Nanobody mutations against the small subunit of nitrite reductase (NADH)

Target, nitrite reductase (NADH) small subunit: MENNWIAIGHIDDIPLRGARCVKTPQGKIAVFRTAENEVFAIEDHCPHKGGPLSQGIVHGKAVTCPLHNWVISLESGKALGADEGAVATIDIRNEAGALSIRLTHQMMAAAE

Starting nanobody: QVQLQESGGGLVQAGGSLRLSCAASGTISGINAAGWYRQAPGKEREFVAAIFGSGGTSYADSVKGRFTISRDNAKNTVYLQMNSLKPEDTAVYYCAVAESGRGRGDLTLYWGQGTQVTVSS

Folding the sequences together gives this model.
């Protein structure tokens, strides 16, 4: 198991019920902050046609994709309701406001 | 486009000190967070230290009190001061930077190429 906690910034950089996109060589990660000041990280790629979830509407612990209104759980990355699909979740931690995400070895190995 | 280059590695006797530098080249808007990571032969890459835009820092337990991360925003450079070095600190050290772009607040994660640190007993 890889213990690669990558510092990305501070929770205050993310508006409540908002998100921040983190671009990595292997893809984009959406980091969300809920109205209750919780943070979640998932792939920034809607299961349906790749809409940017980081630009979606955050409500509770879910986000509605801006392109086709799929609702994705921030906790599980799974589509809610009748839809089928998921995005990968990324482990995230908040240490007194300091945010870090846990990248896989594959994501760490891509230098460009 | 940003590239990171580590420097300052080398061979040092146990108990010695080294200062690693991580210089960002190219156009950079700002360092939102930066960190140092290390990988010993046959082991997984592990977290060493991080510094955030606020100036806050975080350290792995194995290096607390011995290593200090800092940065110089004017030079877009991140440093790792390593004191009281031990043979178990031997590894390739990598820096990573989360750079903020303009506009929507997107972050881009960049990695350096690594610098070897070898601590002889």
């Amino acid at each position: 198991m890889e213990n690669n906690w990558i510092a990305i910034g501070h929770i205050d950089d993310i508006p409540l019920r908002g998100a921040r996109c983190v671009k990595t060589p292997q893809g984009k990660i959406a980091v969300f902050r809920t109205a209750e000041n919780e943070v979640f990280a998932i792939e920034d790629h809607c299961p349906h046609k790749g809409g940017p979830l980081s630009q979606g509407i955050v409500h509770g612990k879910a986000v509605t994709c801006p392109l086709h209104n799929w609702v994705i759980s921030l906790e599980s990355g799974k589509a809610l309701g009748a839809d089928e699909g998921a995005v990968a979740t990324i482990d995230i931690r908040n240490e007194a406001g300091a945010l870090s995400i846990r990248l896989t070895h594959q994501m760490m190995a891509a230098a460009e | 486009q940003v590239q990171l280059q580590e420097s300052g590695g080398g061979l040092v006797q146990a108990g010695g000190s080294l200062r690693l530098s991580c210089a960002a080249s190219g156009t950079i808007s700002g360092i939102n967070a930066a960190g140092w990571y290390r990988q010993a032969p046959g082991k997984e890459r592990e977290f060493v230290a991080a510094i955030f835009g606020s100036g806050g820092t975080s350290y792995a337990d194995s290096v607390k009190g011995r290593f200090t991360i800092s940065r110089d925003n004017a030079k877009n450079t991140v440093y790792l001061q390593m004191n009281s070095l031990k043979p178990e600190d031997t590894a390739v050290y990598y820096c990573a930077v989360a750079e903020s772009g303009r506009g929507r607040g997107d972050l881009t994660l960049y990695w350096g190429q690594g610098t070897q640190v070898t601590v002889s007993s």

The site centers on two target strands, W5 to H10 and R20 to T24. Around them lie the loop E2 to N4, the helical residues D12 and D13, and L103 and M108 near the C-terminus. All structures and binding outcomes here come from computer prediction, with nothing measured.

Both chains are numbered sequentially, without an antibody numbering scheme. Residues belong to the nanobody unless called the target's. Each mutant is made from and compared with the parent, the best design up to that point.

Problem. A33 in CDR1 rests against target A7 and I8. What does A to V at position 33 do?

Solution. The mutant comes out behind in the prediction. Valine also reaches target G9, but framework Y37 loses its hydrogen bond to the target W5 backbone, E44 leaves target E2, and F52 leaves target A7. The branched side chain may nudge this parent out of position.

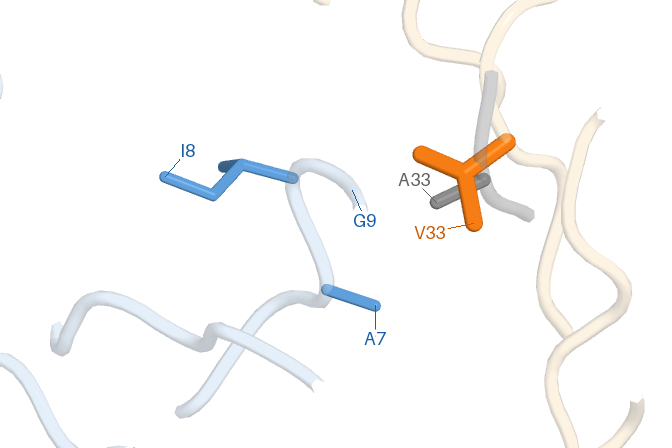
A to V at position 33 beside target A7, I8 and G9, with the old side chain gray, the new one orange and the target blue. Here and below, any dashes link polar atoms that lie close in one sampled model; the description keeps to bonds found in a majority of the models.

Problem. In CDR3, R104 grazes target Q55, L107 lies against target I8, R20 and V22, and L109 against target I6 and T24. The leucines' backbones hydrogen-bond to the target strand at C21 and K23. What follows from R to K at position 104, L to Y at 107 and L to A at 109?

Solution. The set is predicted to be harmful, and no reliable pose emerges. Alanine may leave a hydrophobic patch uncovered, but no mutation can be blamed individually.

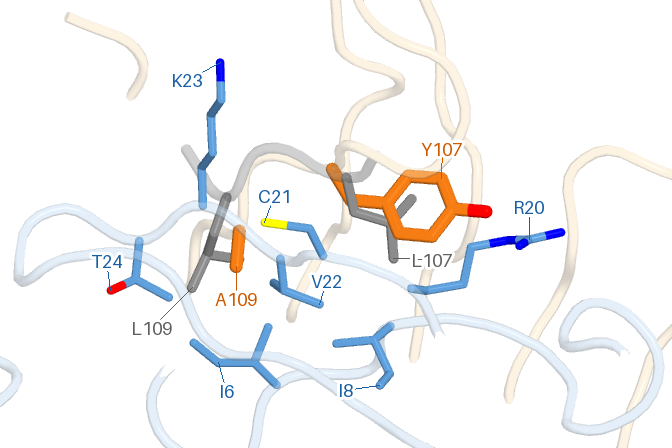
L to Y at position 107 and L to A at 109, near target I6, I8 and R20 to T24.

Problem. F52 in CDR2 covers target A7, G9 and A98. How does F to S at position 52 fare with R to H at 104 and L to M at 109?

Solution. This mutant falls far behind in the prediction, with its placement uncertain. Trading an aromatic ring for a small polar group could contribute, though the effects are inseparable.

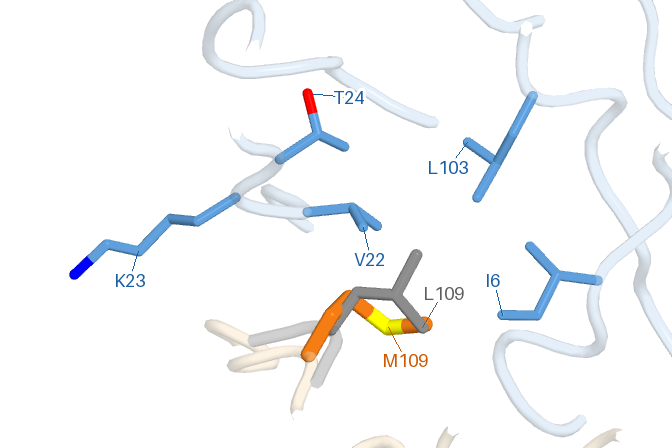
L to M at position 109 among target I6, V22, K23, T24 and L103.

Problem. N32 in CDR1 hydrogen-bonds to the target I8 backbone. What about N to I at position 32?

Solution. It is predicted to be very harmful, leaving no dependable pose. Isoleucine's side chain cannot hydrogen-bond, and this particular parent may rely on that anchor.

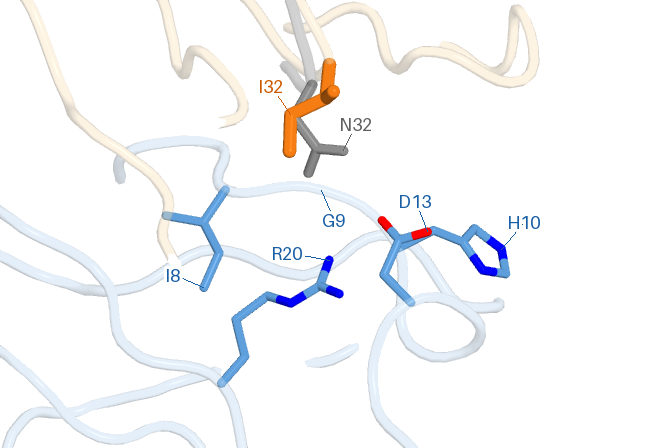
N to I at position 32 near target I8, G9, D13 and R20.

Problem. A33 and L107 both touch target I8. What if A to V at position 33 is paired with L to Y at 107?

Solution. The pair comes out behind in the prediction. V33 again adds target G9. Tyrosine keeps the backbone bonds but leaves target I8, and G105 loses its hydrogen bond to target R20. Valine alone already trails, so tyrosine need not be the cause.

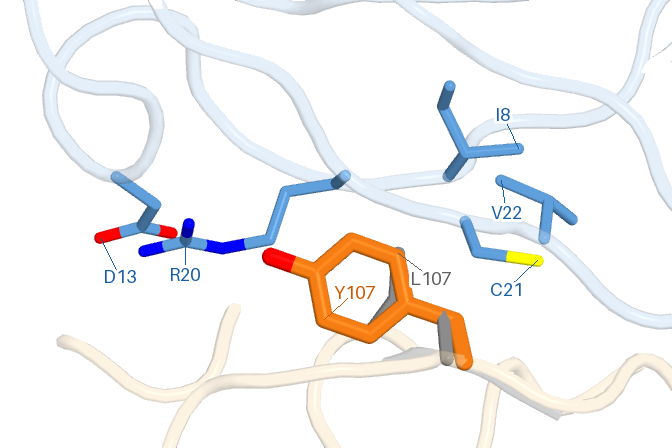
L to Y at position 107 beside target I8, R20, C21 and V22.

Problem. What happens over target A7, G9 and A98 with F to L at position 52 alone?

Solution. The mutation is predicted to be harmless, with no clear gain, and the parent stays. Leucine exchanges target A7 for H10, suggesting that this surface does not need an aromatic ring.

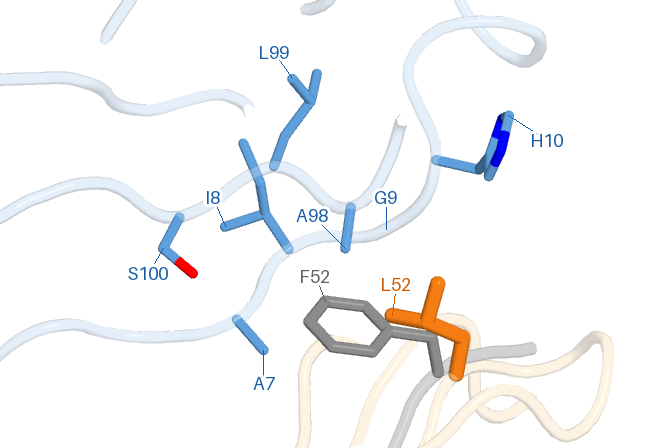
F to L at position 52 near target A7 to H10 and A98.

Problem. A34 in CDR1 only brushes target A7, while L109 meets target I6 and T24. What comes of A to L at position 34 with L to F at 109?

Solution. The mutant comes out ahead in the prediction and becomes the parent. F109 gives up the backbone bond to target K23 but nestles among target I6, I8, V22 and L103. N32 gains a hydrogen bond to target R20, and the D106 salt bridge moves from target K23 to K28. Fuller hydrophobic burial may explain the gain, although L34, with no lasting target contact, could help by shaping the nanobody.

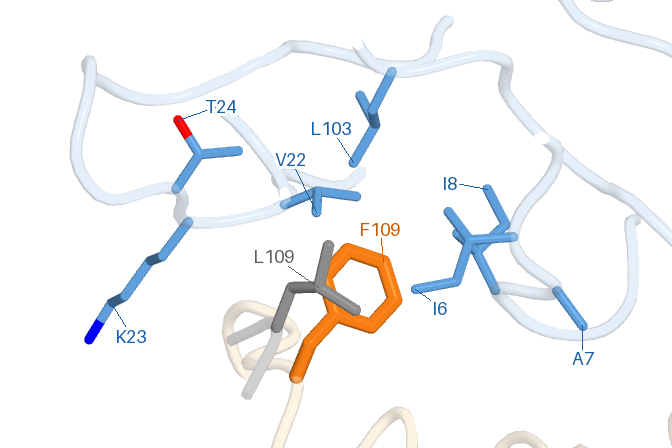
L to F at position 109 among target I6, I8, V22 and L103.

Problem. In this parent, F52 still covers target A7, G9 and A98. How does F to L at position 52 fare here?

Solution. Now it is predicted to be helpful, and it is carried forward. Leucine again swaps target A7 for H10. Farther away, framework E44 and E46 meet target N3 and E2, and R45 forms a backbone hydrogen bond with target N4. The smaller side chain may let this parent settle closer to the target's N-terminus.

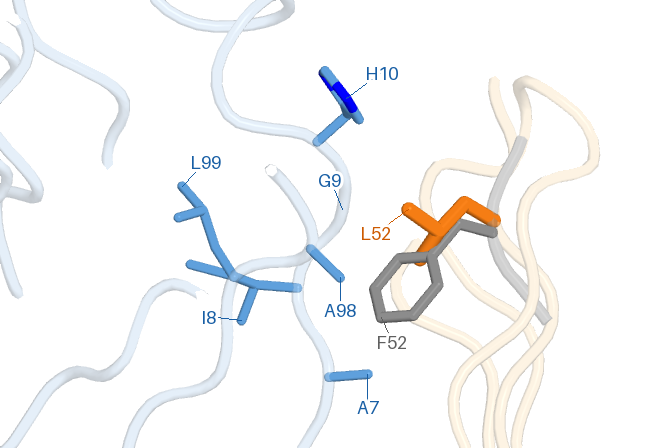
F to L at position 52 beside target A7, G9, H10 and A98.

Problem. A33 now touches only target A7. What does A to V at position 33 do alongside L34, L52 and F109?

Solution. The prediction puts it far behind, without a trustworthy pose. Crowding in this arrangement is plausible, but there are no contacts to confirm it.

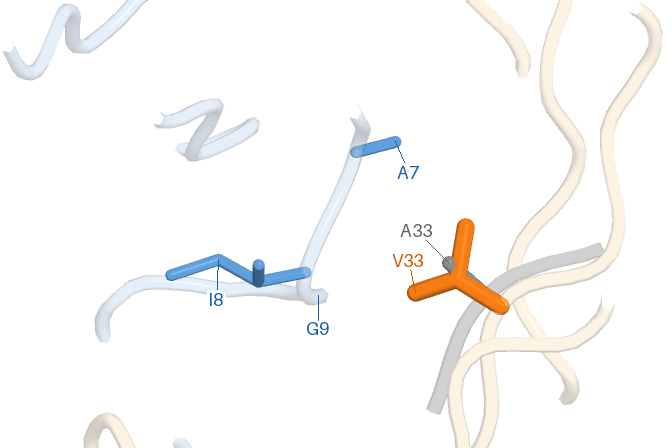
A to V at position 33, laid onto the parent's pose near target A7, I8 and G9.

Problem. N32 hydrogen-bonds to target R20, R104 skims target D13 and R20, and L107 lies against target I8, R20 and V22. What results from N to F at position 32, R to S at 104 and L to I at 107?

Solution. Together they are predicted to be very harmful, and the pose is unresolved. Losing polar side chains near the charged target D13 and R20 may matter, but the cause is not isolated.

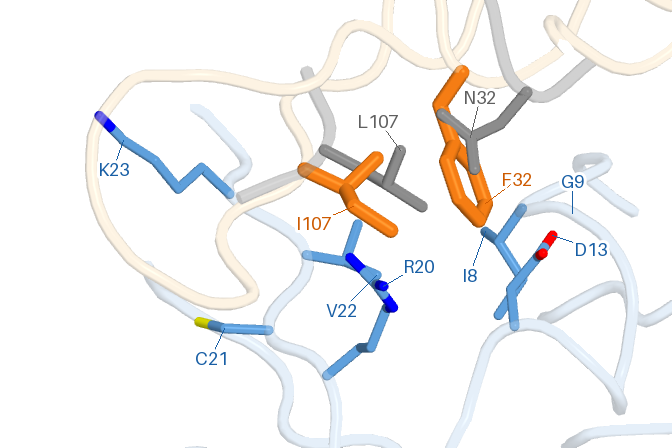
N to F at position 32 and L to I at 107, near target I8, D13, R20 and V22.

Problem. A33 touches target A7, A98 in CDR3 touches target I8, and F109 sits among target I6, I8, V22 and L103. What about A to V at position 33, A to V at 98 and F to L at 109?

Solution. This combination comes out ahead in the prediction and is the new parent. Both valines contact target I8, and L109 restores the backbone bond to target K23. N32 leaves target R20 to hydrogen-bond with target D13 and the I8 backbone. The valines may cover I8 in place of the phenylalanine ring, letting V33 fit, but credit belongs to the set.

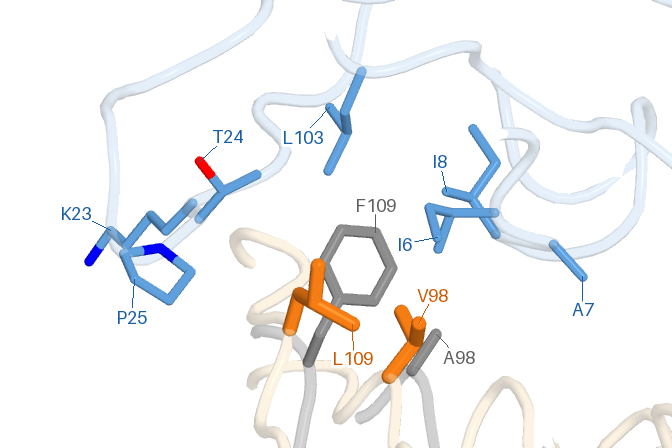
A to V at position 98 and F to L at 109, near target I6, I8, K23 and T24.

Problem. N32 bonds to target I8 and D13, S58 in CDR2 has no regular target partner, and D106 forms a salt bridge with target K23. What follows from N to I at position 32, S to L at 58 and D to E at 106?

Solution. The mutant draws level in the prediction, so the parent is kept. I32 loses the hydrogen bonds, L58 reaches target A98, and the longer E106 pairs with target K28. Either lysine seems a workable partner for an acid.

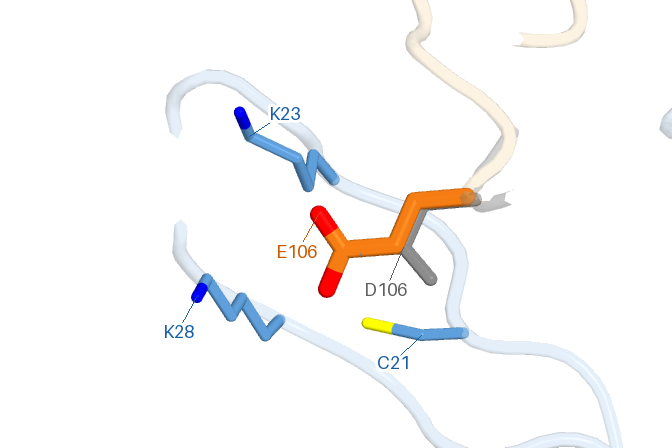
D to E at position 106 near target C21, K23 and K28.

Problem. G101 in CDR3 makes glancing contact with target R20. What does G to N at position 101 do?

Solution. It is predicted to be harmless but is not adopted. Asparagine finds no stable partner. S100 and G105 lose their hydrogen bonds to target R20, while D106 gains one to the target C21 backbone, perhaps an even trade.

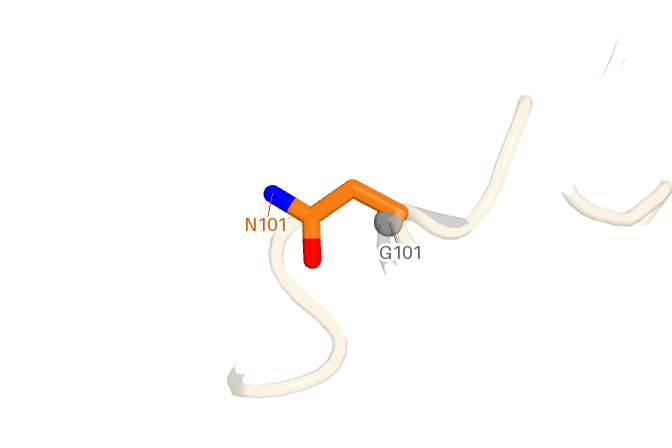
G to N at position 101, with no target residue close enough to draw.

Problem. N32 bonds to target I8 and D13, R104 hovers near target D12, D13 and R20, and T108 leans on target K23. How do N to V at position 32, R to Q at 104 and T to D at 108 fare?

Solution. The mutant comes out far behind in the prediction. V32 loses the hydrogen bonds, Q104 withdraws from the target aspartates, and D108 touches target K23 without a salt bridge. S100 also releases target R20. Removing positive charge and adding negative charge may suit this acidic neighborhood poorly, though no mutation is isolated.

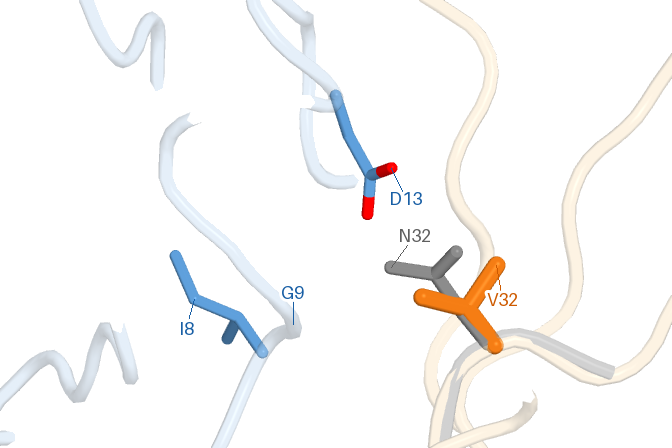
N to V at position 32 near target I8, G9 and D13.

Problem. L52 lies on target G9 and H10, and V98 on target I8. What comes of L to V at position 52 with V to L at 98?

Solution. The pair is predicted to be very harmful. V52 scarcely reaches target G9, and although L98 still touches target I8, N32 and S100 lose their hydrogen bonds to the target. Valine may be too short at 52, leucine too bulky at 98, or both.

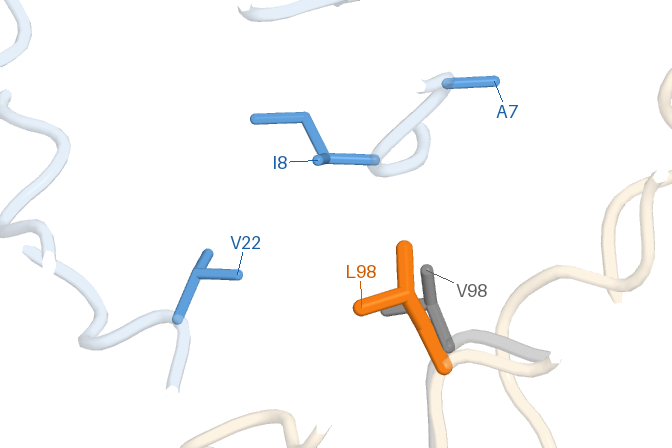
V to L at position 98 beside target A7, I8 and V22.

Problem. D106 contacts target C21 and K23, and L107 rests on target R20 and V22. What about D to E at position 106 with L to Y at 107?

Solution. The prediction shows little difference, and the parent stands. E106 loses the salt bridge, and hydrogen bonds to target D13 and R20 disappear. Y107 keeps the leucine's contacts, however, and G105 adds a backbone bond to target C21. Preserved strand pairing may offset the losses.

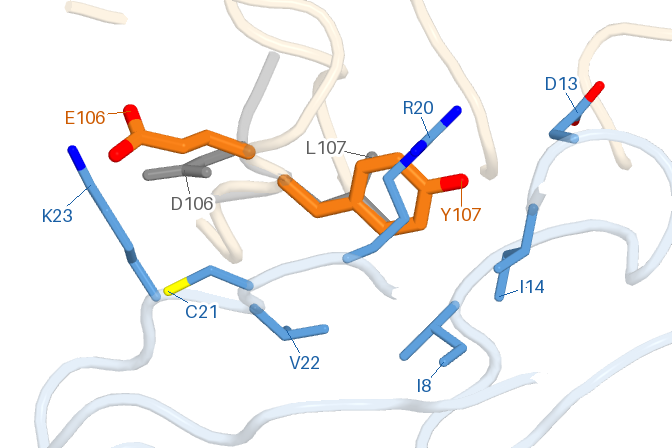
D to E at position 106 and L to Y at 107, near target R20 to K23.

Problem. With N32 bonded to target I8 and D13, what does N to I at position 32 do by itself in this parent?

Solution. Here it is predicted to be harmless, though it is not retained. Isoleucine merely grazes target I8, G9 and D13. The same mutation is very harmful in the starting design's prediction, so the rest of this interface probably holds the pose better.

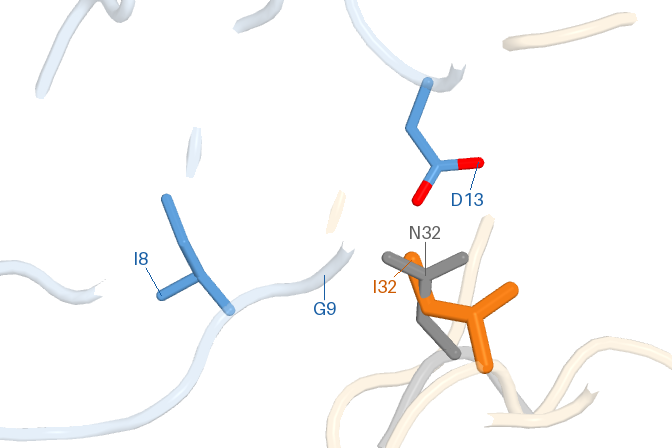
N to I at position 32 beside target I8, G9 and D13.

Problem. V98 touches target I8, while L109 meets target I6 and T24 and pairs with the K23 backbone. What results from V to P at position 98 and L to Y at 109?

Solution. The mutant lands far behind in the prediction and has no convincing pose. Proline may distort the base of CDR3, or tyrosine may push a hydroxyl into a hydrophobic patch.

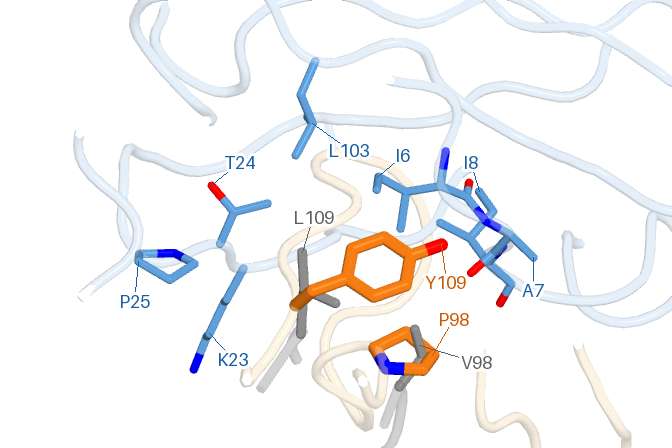
V to P at position 98 and L to Y at 109, laid onto the parent's pose near target I6, I8, K23 and L103.

The best design overall is the last parent, which carries V33, L34, L52 and V98, with position 109 back to leucine. It comes out far ahead of the start in the prediction, with a confidently modelled interface.

Final nanobody: QVQLQESGGGLVQAGGSLRLSCAASGTISGINVLGWYRQAPGKEREFVAAILGSGGTSYADSVKGRFTISRDNAKNTVYLQMNSLKPEDTAVYYCAVVESGRGRGDLTLYWGQGTQVTVSS

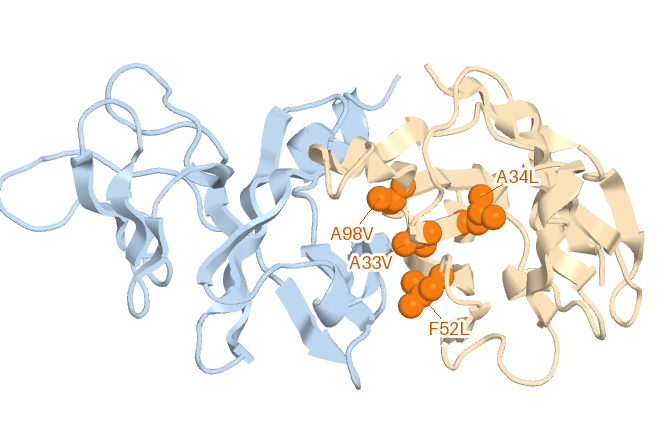
The final complex, with the target pale blue, the nanobody pale orange and the side chains that differ from the start as orange spheres.

Against this target, the predictions favor backbone pairing of positions 107 and 109 with target C21 and K23, flanked by hydrophobic side chains. Leucine suits both positions, while tyrosine at 107 and phenylalanine at 109 fit in some combinations. Valines at 33 and 98 cover target I8, and leucine at 52 spans target G9 and H10. The framework, never mutated here, extends the interface: Y37 and W111 meet target I6, and E44 to F47 meet target E2 to N4.

At the polar edge, the favored design has an acid at 106 near the target lysines, serine at 100 bonding to target R20, and asparagine at 32, which becomes replaceable in the final background. The predictions argue against valine at 33 on its own. More tentatively, since these appear only in combinations, they disfavor short side chains at 52, leucine or proline at 98, alanine, methionine or tyrosine at 109, aspartate at 108, and replacing R104.